Designing an antibody Fv against an ArnR1-like winged helix-turn-helix protein

The target is an ArnR1-like winged helix-turn-helix domain-containing protein from unclassified Theionarchaea, and the sequence used here may be just one domain of it. The site spans helices, strands and loops, mixing charged side chains with aromatic ones.

Target sequence: MAQKRRLRILAGRVATREILETIVESERAQYKDFIGYASISSINLRLREMETCGLIEHHMSREEKREEWYTPTEAGIQFSKQLKQIDELDERISQE

Starting antibody Fv: VH: QVQLQQSGPELVKPGASVKMSCKASGYTFTIKYMGWVKQRTGQGLEWIGEIVFKNGDTYYNEKFKDKATLTADKSSNTAYMQLSSLTSEDSAVYFCARWRAIFGEAFVYWGQGTTVTVSS VL: DIELTQSPASLSASVGETVTITCRASGNINGYLAWYQQKQGKSPQLLVYKASNLMDGVPSRFSGSGSGTQYSLKINSLQPEDFGSYYCQHAYGLYPTTFGGGTKLEIK

Modelled complex:
Amino acid sequence: MAQKRRLRILAGRVATREILETIVESERAQYKDFIGYASISSINLRLREMETCGLIEHHMSREEKREEWYTPTEAGIQFSKQLKQIDELDERISQE
Amino acid sequence: QVQLQQSGPELVKPGASVKMSCKASGYTFTIKYMGWVKQRTGQGLEWIGEIVFKNGDTYYNEKFKDKATLTADKSSNTAYMQLSSLTSEDSAVYFCARWRAIFGEAFVYWGQGTTVTVSS
Amino acid sequence: DIELTQSPASLSASVGETVTITCRASGNINGYLAWYQQKQGKSPQLLVYKASNLMDGVPSRFSGSGSGTQYSLKINSLQPEDFGSYYCQHAYGLYPTTFGGGTKLEIK
Repeated sequence: MAQKRRLRILAGRVATREILETIVESERAQYKDFIGYASISSINLRLREMETCGLIEHHMSREEKREEWYTPTEAGIQFSKQLKQIDELDERISQE
Repeated sequence: QVQLQQSGPELVKPGASVKMSCKASGYTFTIKYMGWVKQRTGQGLEWIGEIVFKNGDTYYNEKFKDKATLTADKSSNTAYMQLSSLTSEDSAVYFCARWRAIFGEAFVYWGQGTTVTVSS
Repeated sequence: DIELTQSPASLSASVGETVTITCRASGNINGYLAWYQQKQGKSPQLLVYKASNLMDGVPSRFSGSGSGTQYSLKINSLQPEDFGSYYCQHAYGLYPTTFGGGTKLEIK
């Protein structure tokens, strides 16, 4: 059933924060919205990891146009808030 | 709590245009999308289209692309719909509605409706 | 575009009866189907999202089910406040979204 779900590890991966925040803020993000956050292979891996952890849902239309988009889950929204809190703490520590 | 407040009823003549508004308020102050739905008396619901507040992008049901024009004002959290070249077929209640991703993109918030009556 | 065929178009039933309303999609919508209730003169109200999840405050006598192209809304032990119109909707795919034709549920 549930694989090792290592949110702590995922939080430290490149592009996790940027991709998740983009999905949470837009509620309907497309792959093009993530270009530039990391290498393509890293972006693809992050998306798979976030979906596996239940933070996002991946959607694809195959019939009319090839459309692909991502939506957040409740857990994804909560995790995004926690990542922002960590960033805020880091900023305070850096100013000291 | 999100609330969608629509402008009042409109009585208009055939061939005219009408512009209605939908203002979002509540604890979620940045509304990002607004959809519009038509309902003729005693009939079903028809999706008209959607506007994206951030950049003004619009998406229309093909049936309504030459009838409806969607605009938005980010600073007031207000979406607008203009209907042009009105006919009796346009007499209906028009709802604004907002979906949420966590509810499967279903319309969770609805305005109270704006009644448009086109009379000769 | 996905078309939704909702049936029946109208239904008469008595308080205490159990009724089922169906919605068939012209293509697979992967459970992304919503059900709405609309009382006369009021805005639609979301009852069920993602086929089977009830919104908070919706009585447990309502239940949604289905997958693929076939979906239903069941109302056990009808109450006077359940009479009105019901609509299914699919939102899977960015645009367009579509509604079923509706079911008017009237008291017998």

All structures and outcomes here come from computation, not from experiment. Binder residues carry the prefix H: for the heavy chain or L: for the light chain, and unprefixed residues belong to the target. Numbering is sequential along each chain.

At the start, the heavy chain faces the target's Glu25 to Arg28 stretch, with CDR-H3 also reaching Trp69, Thr71, Pro72 and Glu74. The light chain meets Arg28, Glu57, His59, Glu67 and Trp69. Each round mutates the best design so far and is judged against it.

Round 1. L:Leu94Asp replaces a CDR-L3 leucine that rests against the target's Arg28, Glu67 and Trp69. After this mutation, the predicted affinity is far lower, and the starting design stays. No reliable pose emerges, so we can only infer that a short, charged side chain is a poor substitute for leucine's nonpolar surface here.

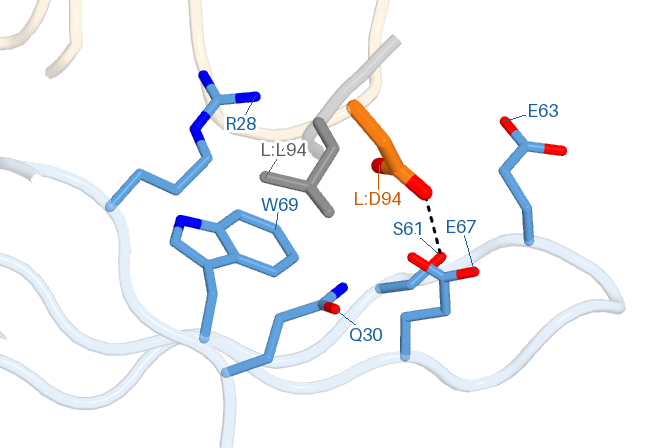
L:Leu94Asp, with the old side chain in gray, the new one in orange, and target residues including Arg28, Glu67 and Trp69 in blue. Dashes in these pictures mark polar contacts in a single prediction; the text goes by what most predictions agree on, which may be fewer bonds.

Round 2. L:Gly93Tyr adds a ring where a CDR-L3 glycine only grazes Trp69. Once it is introduced, the binder is predicted to be neither appreciably tighter nor weaker, and the mutation is dropped. The tyrosine finds no stable partner, and L:Tyr32 loses its hydrogen bond to Glu57. The added bulk apparently goes unused.

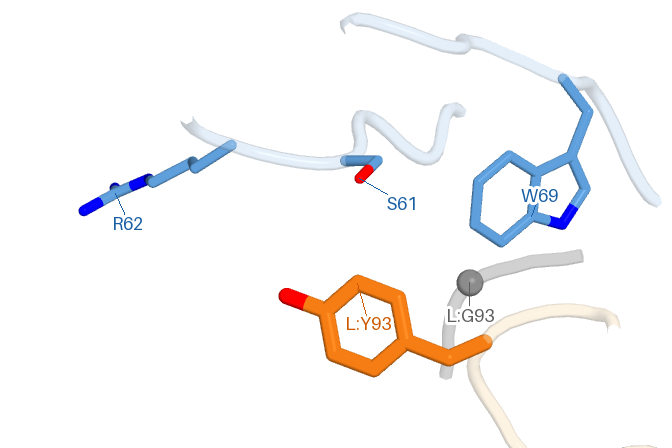
L:Gly93Tyr beside the target's Ser61, Arg62 and Trp69.

Round 3. L:Tyr92Gly removes a CDR-L3 ring that lies against His59 and Trp69. Taken alone, this variant is expected to bind more tightly, and it becomes the best design so far. Glycine only brushes those residues, and H:Tyr33 stops packing against Ser26. Lost contacts do not explain a gain, though the loop may settle more easily without the ring.

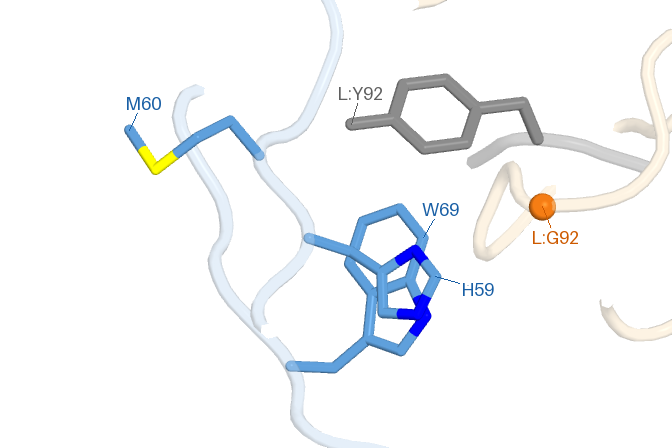
L:Tyr92Gly with the target's His59, Met60 and Trp69.

Round 4. L:Tyr95Phe takes the hydroxyl from a CDR-L3 tyrosine that hydrogen-bonds to Arg28. Here is how it fares: predicted binding is about the same, so tyrosine stays. The phenylalanine lies against Ser61 and Glu63 instead, and that packing may offset the missing bond.

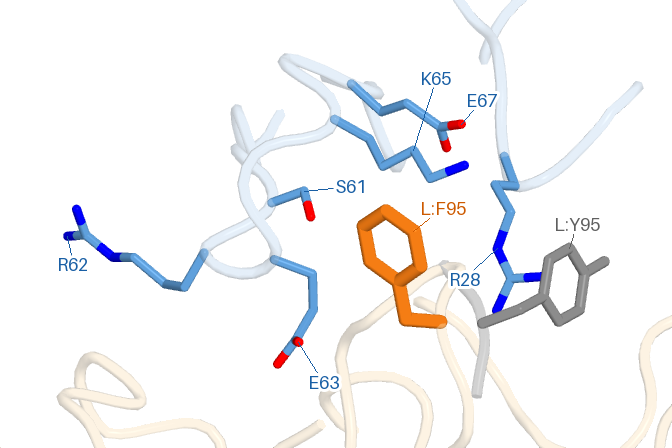
L:Tyr95Phe with target residues including Arg28, Ser61 and Glu63.

Round 5. L:Tyr32Gln swaps a CDR-L1 ring that leans on His59 for a flexible amide. The computed outcome is no real change in binding, and the mutation is not carried forward. Glutamine makes no lasting target contact, which suggests that the ring contributes little in this design.

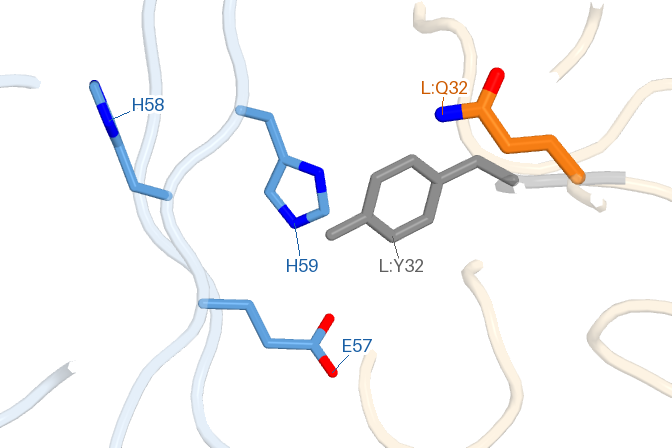
L:Tyr32Gln near the target's Glu57, His58 and His59.

Round 6. L:Lys50Arg changes the CDR-L2 lysine that forms a salt bridge with Glu57. After the swap, the modelled affinity is far lower, and lysine is retained. The complex cannot be placed with confidence, so contacts offer no explanation. Arginine keeps the positive charge, but its longer reach and broad, flat tip may not fit.

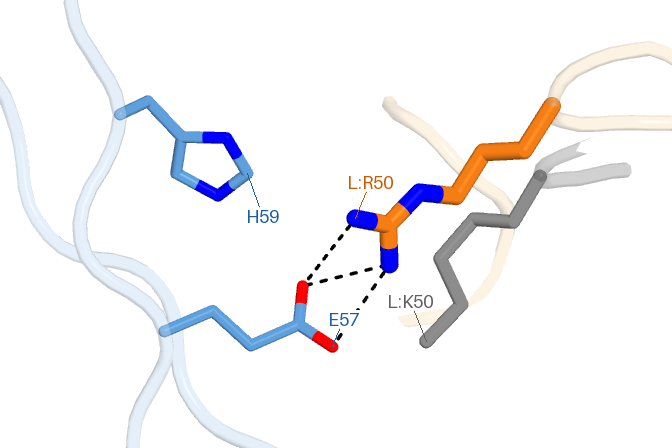
L:Lys50Arg with the target's Glu57 and His59.

Round 7. H:Lys32His and L:Gly93Tyr come together. The CDR-H1 lysine hydrogen-bonds to the backbone of Glu25, while the glycine skims Arg28 and Trp69. Once both are introduced, the binder is predicted to be much weaker, and the pair is discarded. There is no trustworthy pose to inspect. Round 2 casts suspicion on the shorter histidine, but it tested the tyrosine in a different CDR-L3, so the blame remains uncertain.

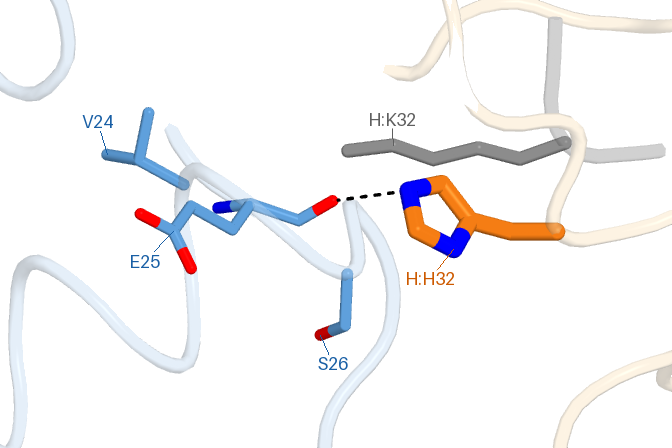
H:Lys32His beside the target's Val24, Glu25 and Ser26.

Round 8. H:Glu105Leu replaces a CDR-H3 glutamate that makes a salt bridge with Arg28 and a hydrogen bond to Trp69. On its own, this variant is expected to bind less tightly than the best design so far, and it is set aside. Leucine makes only glancing contact with Trp69 and Thr71. The likely cost is that a hydrocarbon cannot supply the carboxylate's polar interactions.

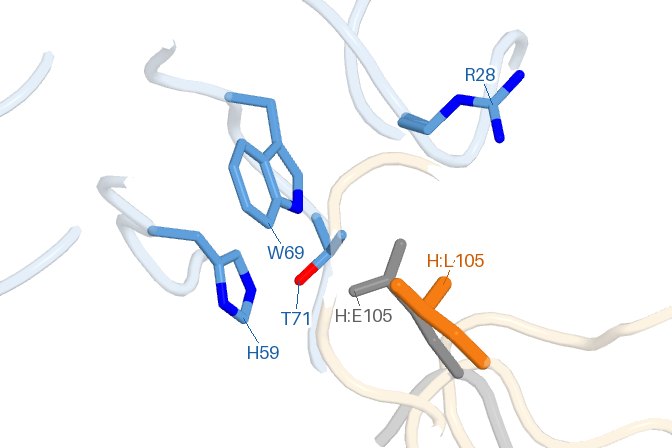
H:Glu105Leu among the target's Arg28, His59, Trp69 and Thr71.

Round 9. H:Thr28Asn alters a CDR-H1 residue with no regular target contact, while L:Leu94Asp again removes the leucine lying against Arg28, Glu67 and Trp69. The predicted outcome is essentially unchanged binding, and neither mutation is kept. The asparagine finds no steady partner either. The aspartate sits against Ser61 and Arg62, forming a salt bridge with Arg62 and a hydrogen bond to its backbone. These new interactions may compensate for the lost packing.

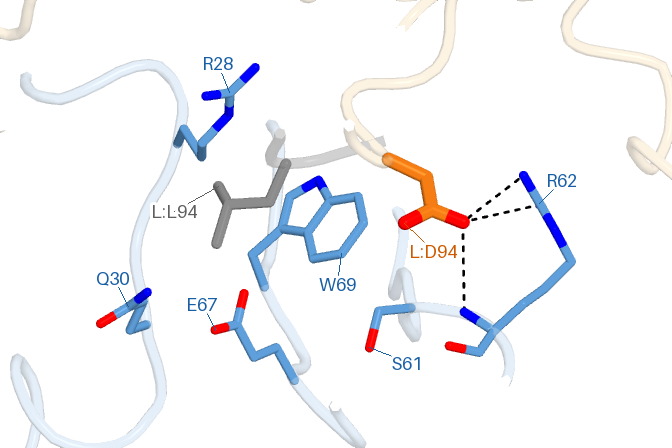
L:Leu94Asp with target residues including Ser61, Arg62 and Trp69.

Round 10. L:Tyr32Gln and L:Tyr95Gly remove the ring on His59 and the tyrosine bonded to Arg28, respectively. After both mutations, the predicted affinity is higher, making this the best design so far. L:Gln32 hydrogen-bonds to His59, and L:Gly95 just reaches Glu67. Nearby, the L:Gly93 backbone gains a hydrogen bond to Arg28, and L:Leu94 gains packing against Gln30. Since the glutamine alone changes little in round 5, the gain appears to need L:Gly95, with or without its partner. Removing that ring may let CDR-L3 sit closer.

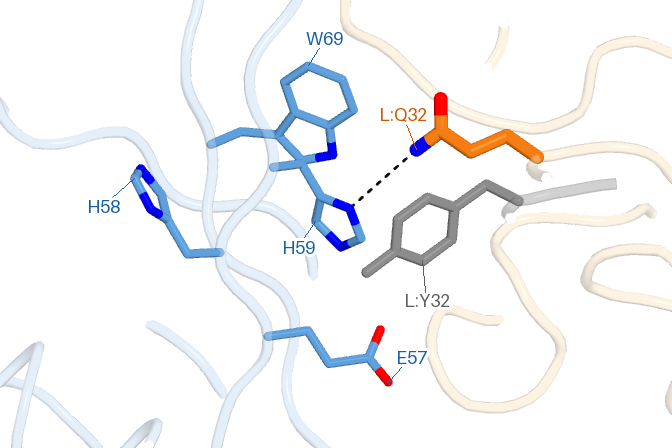
L:Tyr32Gln with the target's Glu57, His58, His59 and Trp69.

Round 11. L:Leu94Asp now replaces a leucine that touches Arg28, Gln30, Glu67 and Trp69. Once it is introduced, the modelled binder becomes far weaker, so leucine stays. Aspartate rests against Ser61 and Trp69 but lies near the negatively charged Glu67, and H:Glu105 loses its packing against Thr71. Repulsion and lost packing probably both hurt, with no Arg62 salt bridge to compensate as in round 9.

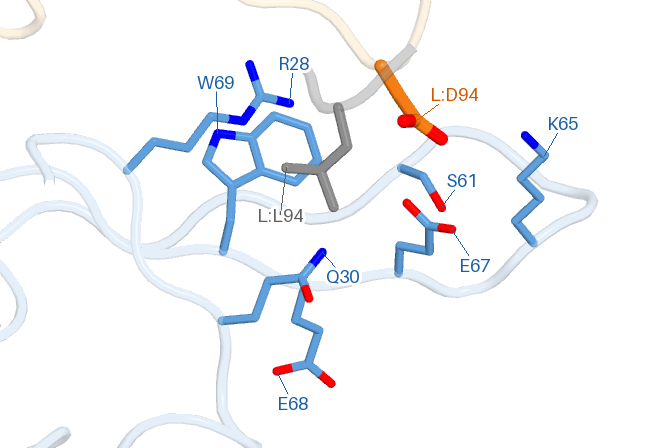
L:Leu94Asp with target residues including Gln30, Ser61, Glu67 and Trp69.

Round 12. H:Arg98Asn replaces a CDR-H3 arginine salt-bridged to Glu27, and L:Gly93Asp replaces the glycine whose backbone bonds to Arg28. Taken together, they are expected to make binding much less tight, and both are dropped. The asparagine has no stable target contact, and the aspartate merely grazes Trp69. Either lost interaction could be responsible, and this round cannot separate them.

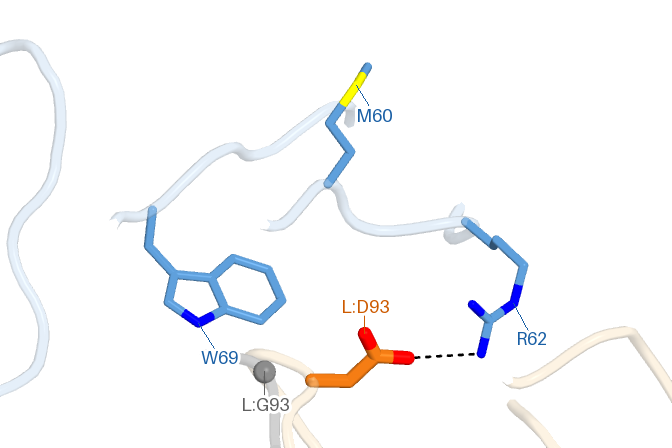
L:Gly93Asp near the target's Met60, Arg62 and Trp69.

Round 13. L:Ala91Pro changes a CDR-L3 alanine that has no consistent contact with the target. Here is the verdict: it is predicted to bind better and becomes the best design so far. Proline makes no consistent contact either. Elsewhere, H:Lys32 gains packing against Ser26, while H:Glu105 loses its salt bridge with Arg28. These shifts do not clearly explain the gain, but proline restricts the backbone and may hold the glycine-rich loop in a useful shape.

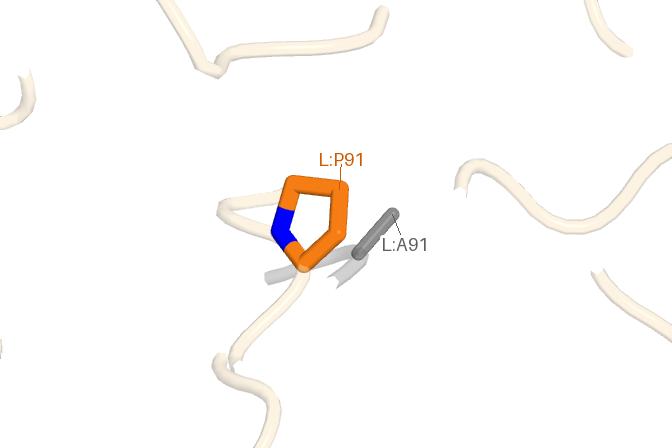
L:Ala91Pro, with no target residue close enough to be drawn.

Round 14. H:Glu105Gly removes a side chain that now hydrogen-bonds to Trp69 and rests on Thr71. The computed outcome is a large loss of binding, so glutamate remains. Glycine holds no target contact, and H:Lys32 loses its packing against Ser26. The glutamate therefore seems valuable even without its salt bridge.

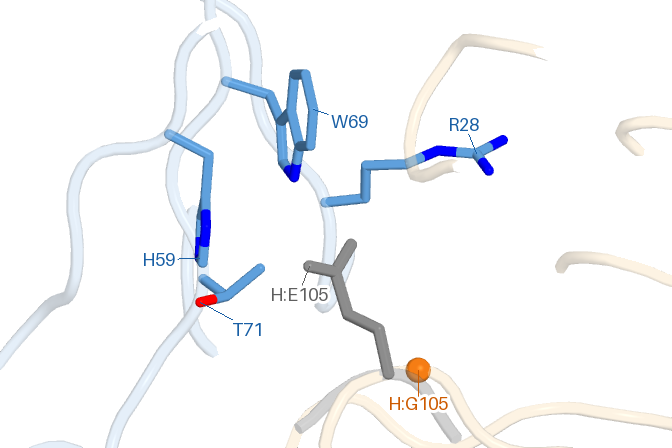
H:Glu105Gly with the target's Arg28, His59, Trp69 and Thr71.

Round 15. L:Gln32Leu and L:Gly92Val introduce branched, nonpolar side chains. At this stage the glutamine only skims Glu57 and His59, and the glycine brushes Trp69. After these mutations, the predicted affinity is far lower, and neither is kept. Leucine finds no steady partner. The valine backbone bonds to Arg28, but that arginine loses its salt bridge with H:Glu50 and its packing with H:Trp99, and H:Glu105 no longer rests on Thr71. The pair may disturb how the heavy chain holds Arg28.

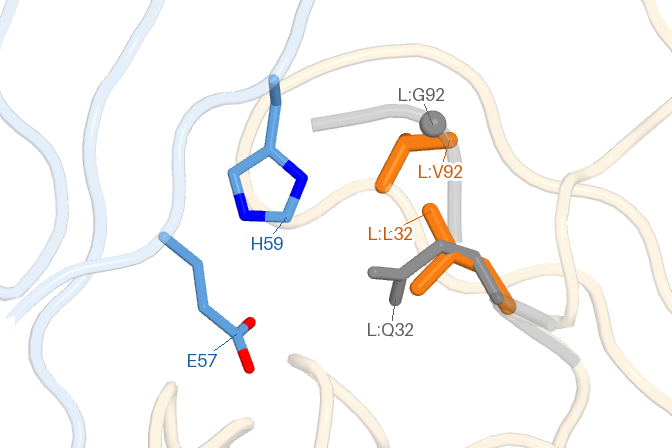
L:Gly92Val and L:Gln32Leu with the target's Glu57 and His59.

Round 16. H:Glu105Phe replaces the glutamate that contacts Trp69 and Thr71, while L:Gly92Tyr restores a ring where glycine lightly touches Trp69. Once both are introduced, the binder is predicted to be weaker, and the pair is set aside. Phenylalanine lies against Arg28 and Thr71. Tyrosine packs against Arg62 and Trp69 and bonds to the Arg62 backbone, and L:His90 also engages Arg62. However, packing is lost between H:Lys32 and Ser26, H:Ala101 and Pro72, and H:Ile102 and Glu74. These losses, with the missing Trp69 hydrogen bond, probably outweigh the additions.

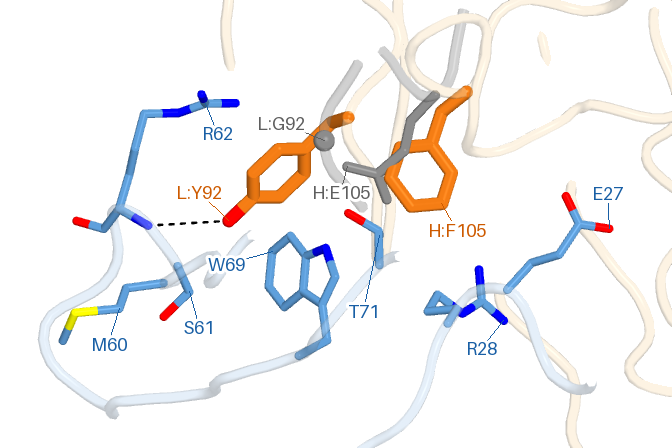
H:Glu105Phe and L:Gly92Tyr with target residues including Arg28, Arg62, Trp69 and Thr71.

Round 17. H:Trp99Asn shrinks a CDR-H3 tryptophan that lies across Glu27 and Arg28. Taken alone, this variant is expected to bind far less tightly, so tryptophan stays. No dependable pose is found, but a small amide presumably cannot replace the broad surface of the indole ring.

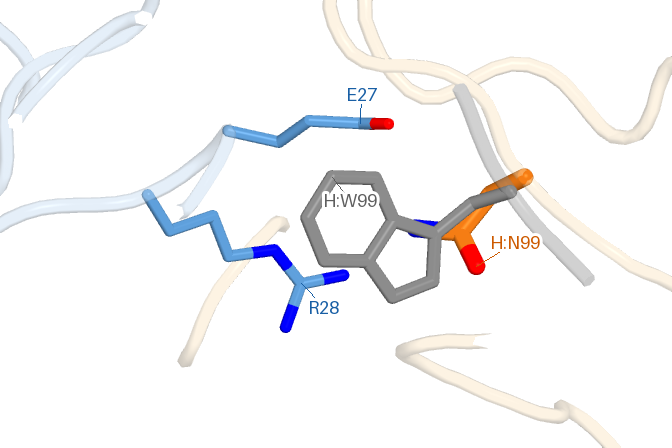
H:Trp99Asn beside the target's Glu27 and Arg28.

The best design overall comes from round 13 and carries L:Tyr32Gln, L:Ala91Pro, L:Tyr92Gly and L:Tyr95Gly, with the heavy chain unchanged. It is predicted to bind far better than the starting design, and its interface is modelled with confidence.

Final antibody Fv: VH: QVQLQQSGPELVKPGASVKMSCKASGYTFTIKYMGWVKQRTGQGLEWIGEIVFKNGDTYYNEKFKDKATLTADKSSNTAYMQLSSLTSEDSAVYFCARWRAIFGEAFVYWGQGTTVTVSS VL: DIELTQSPASLSASVGETVTITCRASGNINGQLAWYQQKQGKSPQLLVYKASNLMDGVPSRFSGSGSGTQYSLKINSLQPEDFGSYYCQHPGGLGPTTFGGGTKLEIK

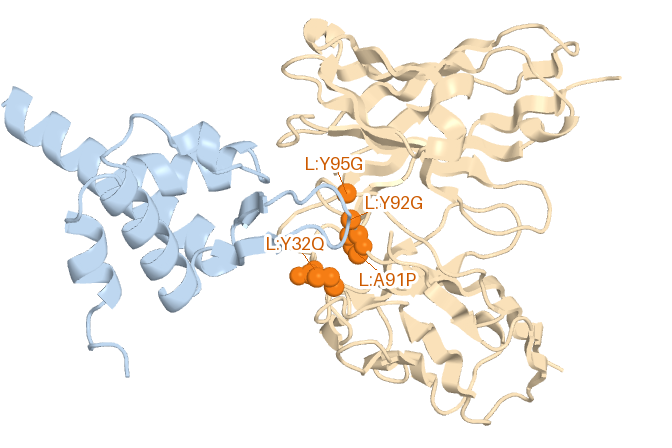
The whole final complex, with the target in pale blue, the binder in pale orange and the side chains that differ from the start as orange spheres.

What does this target want from a binder? The predictions favor a heavy chain that surrounds Glu27 and Arg28 with complementary charge and a broad aromatic surface. H:Arg98 and H:Arg100 pair with Glu27, H:Glu50 pairs with Arg28, and H:Trp99 covers both. H:Lys32 and H:Tyr33 bond to the neighboring target backbone. Not all of these are tested individually. Single mutations most directly support keeping the large ring of H:Trp99, the carboxylate of H:Glu105 beside Trp69 and, on the light chain, L:Lys50 opposite Glu57.

In CDR-L3, the predictions favor L:Pro91 followed by small residues around a nonpolar anchor. L:Gly92 and L:Gly95 appear to make room, the L:Gly93 backbone bonds to Arg28, and L:Leu94 nestles among Arg28, Gln30, Glu67 and Trp69. They argue against putting an uncompensated negative charge near Glu67, giving up heavy-chain contacts for new light-chain ones, and assuming that arginine can stand in for lysine because the charge is the same.